# Mutating a nanobody against a Nitrososphaera stress protein

A lone phenylalanine is the only aromatic residue at this site on a putative universal stress family protein from Nitrososphaera. It sits on a largely hydrophobic strand beside helices rich in charged side chains. All structures and binding outcomes here are computer predictions, not measurements.

Target: MAKPILVPHDGTEMSDRALDKAIEFARVLKSEIIIVHIVDSRFVPPSATLGLISEKTTLENAKTQLIRILKTGAEIMLKDRIQKAREGGVSARFLLGVGSPAEEIVSIANAEKAEMIIIGSRQLKATKMITLGSIARRVSETASCPVMIIR

Starting nanobody: QVQLQESGGGLVQAGGSLRLSCAASGNTRYIYIMGWYRQAPGKERELVAGITDDGSTKYADSVKGRFTISRDNAKNTVYLQMNSLKPEDTAVYYCAVGPSVSVSSPLGFSYWGQGTQVTVSS

Numbering runs sequentially along each chain, without an antibody scheme. Every mutation is in the nanobody's binding loops (CDRs), and each mutant is compared with the parent sequence, the best design so far.

## Mutant 1

What does Ser102 to Asn do in CDR3?

Result: Predicted binding is essentially unchanged, so the parent stays. Serine only grazes target Glu75, and asparagine merely brushes Glu75 and Lys79.

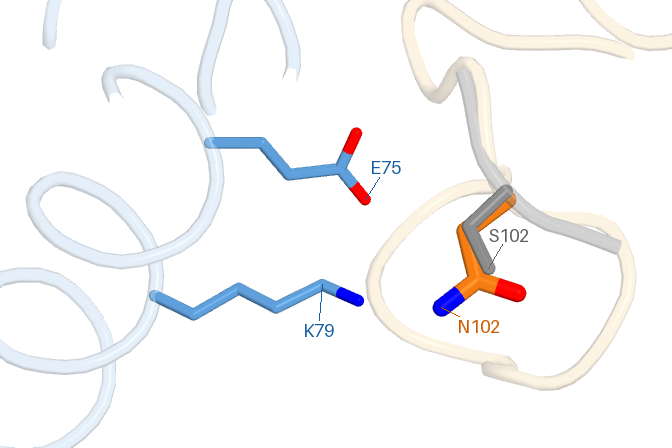
Ser102 to Asn, with the old side chain gray, the new one orange, and target Glu75 and Lys79 blue. These views use one predicted model apiece and draw its polar contacts as dashes; the text follows the consensus of the predictions, so the two can differ.

## Mutant 2

How does Tyr30 to Gly in CDR1 fare?

Result: The calculation strongly disfavors it. Tyrosine rests against target Gly97 and Ile108 and hydrogen-bonds to Glu104. Glycine has no side chain for either job, which may explain why no reliable pose emerges.

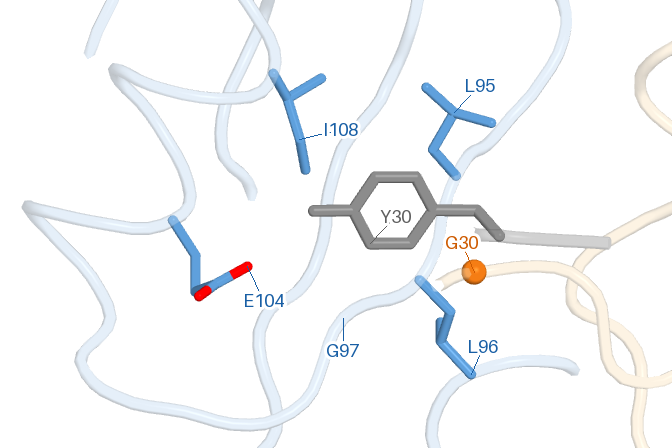
Tyr30 to Gly, near target Gly97, Glu104 and Ile108.

## Mutant 3

What follows from Asn27 to Met in CDR1 together with Pro99 to Tyr in CDR3?

Result: The mutant is predicted to bind much more weakly. In the parent, Asn27 touches target Ala111, and Pro99 lies against target Phe94 and Leu95. The mutant's placement is uncertain, and neither mutation can be singled out.

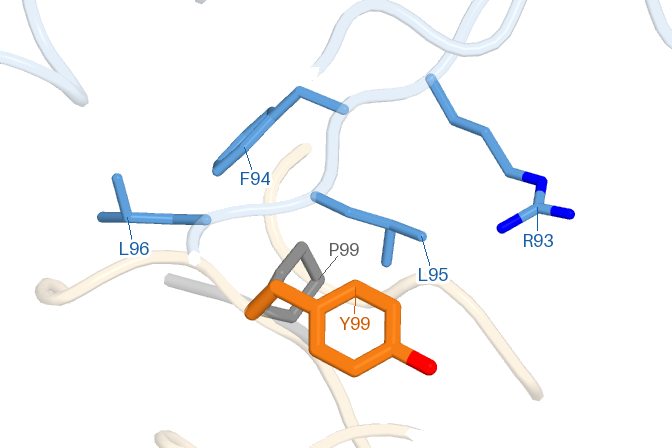
Pro99 to Tyr, overlaid on the parent's pose near target Phe94 and Leu95.

## Mutant 4

What is the effect of Gly108 to Asn in CDR3?

Result: The predicted effect is strongly negative. Glycine scarcely reaches target Lys79, and the mutant has no dependable pose, so the contacts leave the loss unexplained.

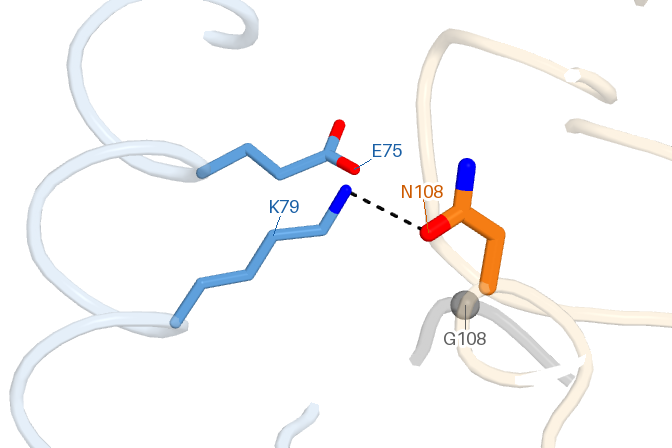
Gly108 to Asn, near target Glu75 and Lys79.

## Mutant 5

How does Arg29 to His in CDR1 affect the design?

Result: Weaker binding is predicted. Arginine forms a salt bridge with target Glu104, whereas histidine holds no steady contact, probably because it is shorter and mostly uncharged.

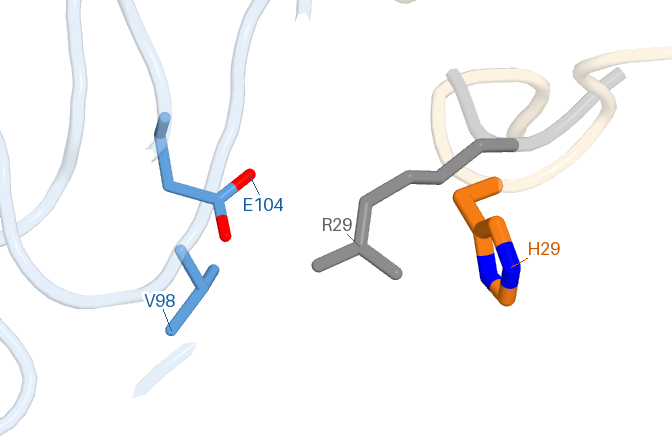
Arg29 to His, near target Val98 and Glu104.

## Mutant 6

What does Tyr30 to Trp do in CDR1?

Result: This mutant is predicted to bind more tightly and becomes the parent sequence. Tryptophan keeps the hydrogen bond to target Glu104 and the packing on Ile108, trading Gly97 for Ser107 and Ala111. Its larger ring seems to cover the helix better while still donating a hydrogen bond. Nanobody Asn27 also gains a hydrogen bond to the backbone of target Ala111.

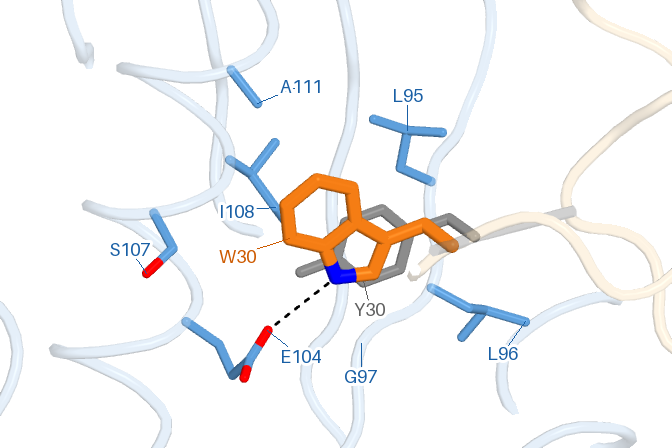
Tyr30 to Trp, near target Glu104, Ser107, Ile108 and Ala111.

## Mutant 7

How does Ser110 to Asp in CDR3 fare?

Result: The calculation favors it, and it is carried forward. Serine skims target Arg93 and Phe94, while aspartate settles against Arg93. The opposite charges plausibly outweigh the loss of nanobody Tyr111's hydrogen bond to that arginine.

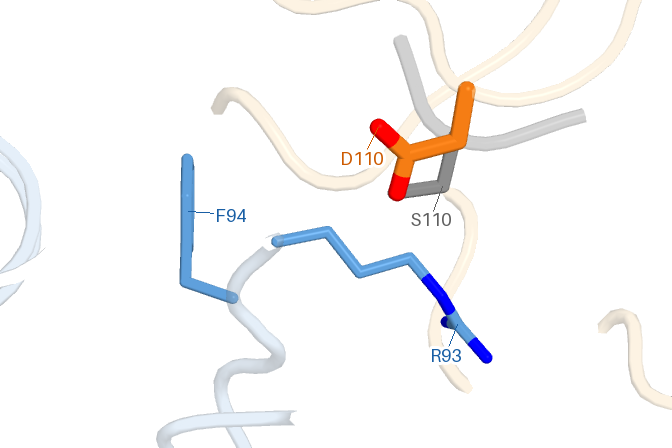
Ser110 to Asp, near target Arg93 and Phe94.

## Mutant 8

What follows from pairing Ser102 to Asn with Gly108 to Met in CDR3?

Result: The predicted effect is positive, and both mutations join the parent sequence. Asn102 now touches target Thr72, and its backbone hydrogen-bonds to target Glu75. Met108 packs against target Lys79 and Phe94, where glycine had no stable contact. Elsewhere, nanobody Asp53 gains a salt bridge with target Lys71, and nanobody Val101 reaches target Leu96.

A flexible, nonpolar chain may suit the phenylalanine ring and lysine stem better than the polar asparagine tried at 108. Asn102 alone was neutral in an earlier parent, but Met108 is never tested alone, so the credit stays with the pair.

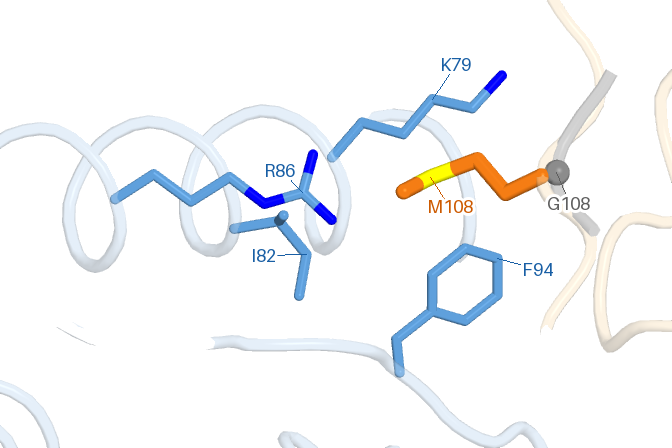
Gly108 to Met, near target Lys79, Ile82, Arg86 and Phe94.

## Mutant 9

What is the effect of Asp54 to Tyr in CDR2?

Result: Much weaker binding is predicted. Tyrosine still leans on target Arg68 and adds a hydrogen bond to Lys71, but the salt bridge with Arg68 disappears, the likely cost. In CDR1, Arg29 gains a hydrogen bond to target Ser107, while Asn27 loses its bond to target Ala111.

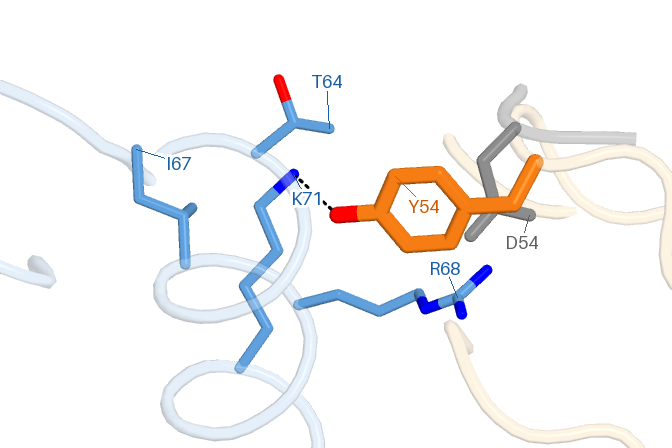
Asp54 to Tyr, near target Arg68 and Lys71.

## Mutant 10

What do Asn27 to Gly and Arg29 to Pro do together in CDR1?

Result: The pair is heavily disfavored by the calculation, and no reliable pose is found. It removes the side chains that bond to target Ala111's backbone and to Glu104, and may also reshape the loop. The blame cannot be divided.

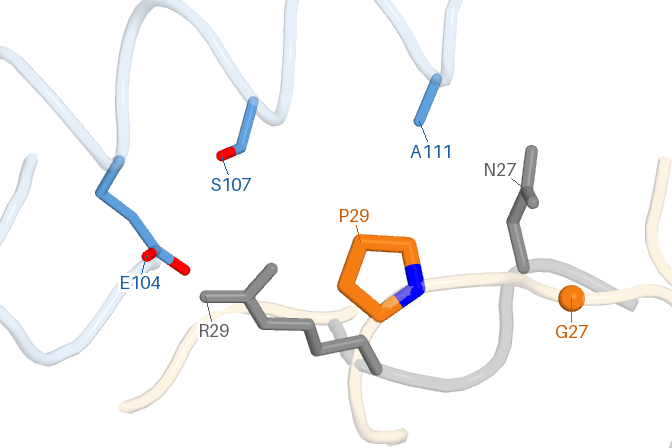
Asn27 to Gly and Arg29 to Pro, overlaid on the parent's pose near target Glu104, Ser107 and Ala111.

## Mutant 11

How does Ser100 to Asn in CDR3 fare?

Result: The mutant is predicted to bind more weakly. Asparagine keeps serine's hydrogen bond to target Glu75 and also presses against that residue. However, nanobody Asp54, Val101 and Asn102 lose their packing on target Arg68, Leu96 and Thr72, respectively. The extra bulk may nudge the loops out of place.

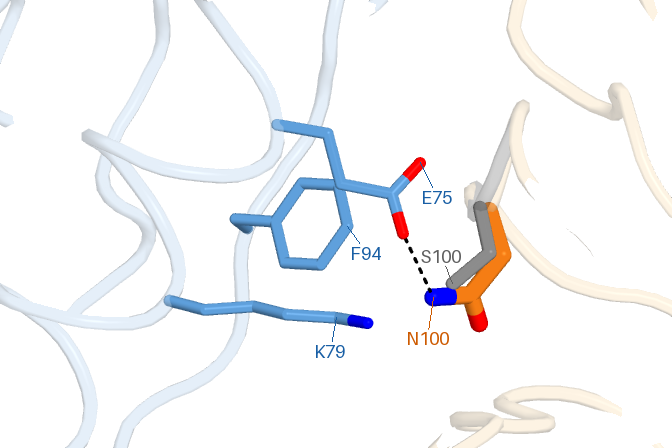
Ser100 to Asn, near target Glu75, Lys79 and Phe94.

## Mutant 12

What does Tyr32 to Leu do in CDR1?

Result: The predicted effect is sharply negative, and the pose becomes uncertain. Tyrosine lies against target Leu96 and hydrogen-bonds to its backbone. Leucine lacks both ring and hydroxyl, so hydrophobicity alone appears insufficient.

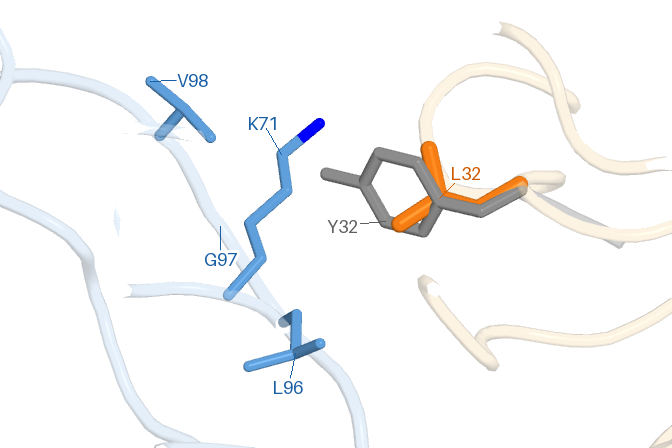
Tyr32 to Leu, overlaid on the parent's pose near target Lys71 and Leu96.

## Mutant 13

What follows from Asp54 to Asn in CDR2?

Result: The calculation strongly disfavors it. Asparagine still packs against target Arg68, but a hydrogen bond replaces the salt bridge. Nanobody Trp30 also loses its contacts with target Glu104 and Ser107, and Pro99 with target Leu95. Since asparagine nearly matches aspartate in shape, this and the tyrosine mutant point to the negative charge as what matters.

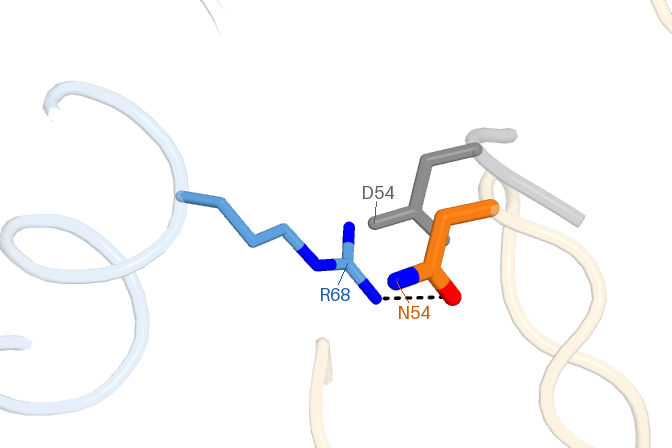
Asp54 to Asn, near target Arg68.

## Mutant 14

What is the effect of Arg29 to Asn in CDR1?

Result: Binding is predicted to be far weaker, with no trustworthy pose. Like histidine, asparagine probably lacks the reach and charge to replace arginine's salt bridge with target Glu104.

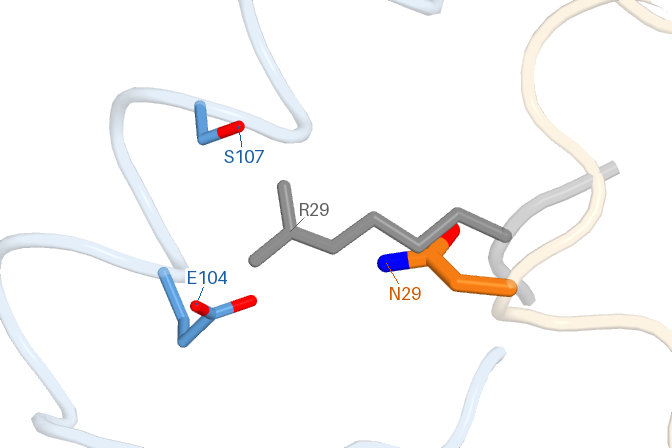
Arg29 to Asn, near target Glu104 and Ser107.

## Mutant 15

How does Asp110 to Tyr in CDR3 fare?

Result: The predicted effect is strongly negative. In the current parent, aspartate forms a salt bridge with target Arg93. Bulky, neutral tyrosine cannot, which may be why the mutant finds no dependable placement.

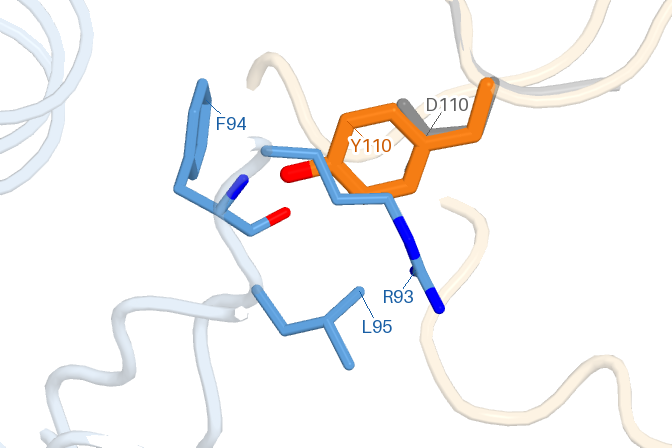
Asp110 to Tyr, overlaid on the parent's pose near target Arg93 and Phe94.

## Mutant 16

What do Tyr32 to Phe in CDR1 and Asp53 to Asn in CDR2 do together?

Result: The mutant is predicted to bind much more weakly, and its pose is uncertain. Phenylalanine lacks the hydroxyl that presumably bonds to target Leu96's backbone, and asparagine lacks the charge that pairs with target Lys71. Either loss, or both, could be responsible.

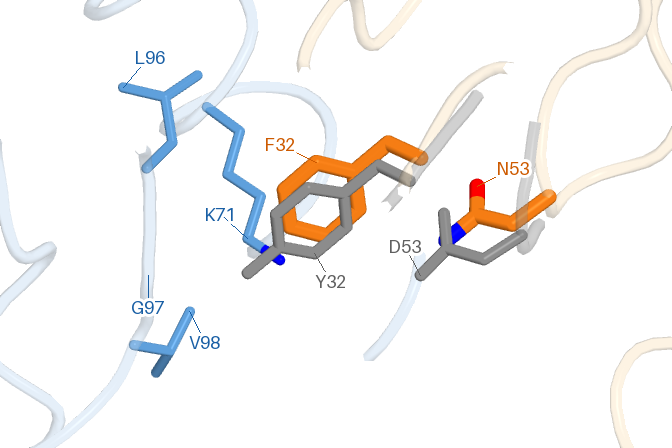
Tyr32 to Phe and Asp53 to Asn, near target Lys71 and Leu96.

## What this target wants

The best design is mutant 8, carrying Tyr30 to Trp, Ser102 to Asn, Gly108 to Met and Ser110 to Asp. It is predicted to bind much more tightly than the starting nanobody, with a confidently modelled interface.

Final nanobody: QVQLQESGGGLVQAGGSLRLSCAASGNTRWIYIMGWYRQAPGKERELVAGITDDGSTKYADSVKGRFTISRDNAKNTVYLQMNSLKPEDTAVYYCAVGPSVNVSSPLMFDYWGQGTQVTVSS

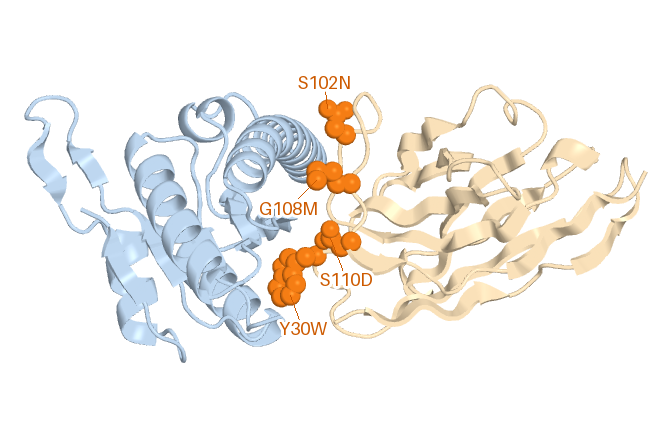
The final complex, with the target pale blue, the nanobody pale orange and the mutated side chains as orange spheres.

The predictions favor complementary charges: nanobody Arg29 for target Glu104, Asp54 for target Arg68, and Asp110 for target Arg93. Nanobody Asp53 pairs with target Lys71, though its contribution is not isolated.

They also favor aromatic side chains that can hydrogen-bond, with Trp30 against the target helix bearing Ile108, and Tyr32 against target Leu96. In CDR3, they prefer a small serine at 100 beside target Glu75, and Met108, accompanied by Asn102, against target Lys79 and Phe94. Nanobody Pro99 and Val101 supply further nonpolar packing on the target strand.

The calculation disfavors neutral replacements for the salt-bridging residues, removal of the ring at nanobody position 30 or 32, and asparagine at 100 or 108.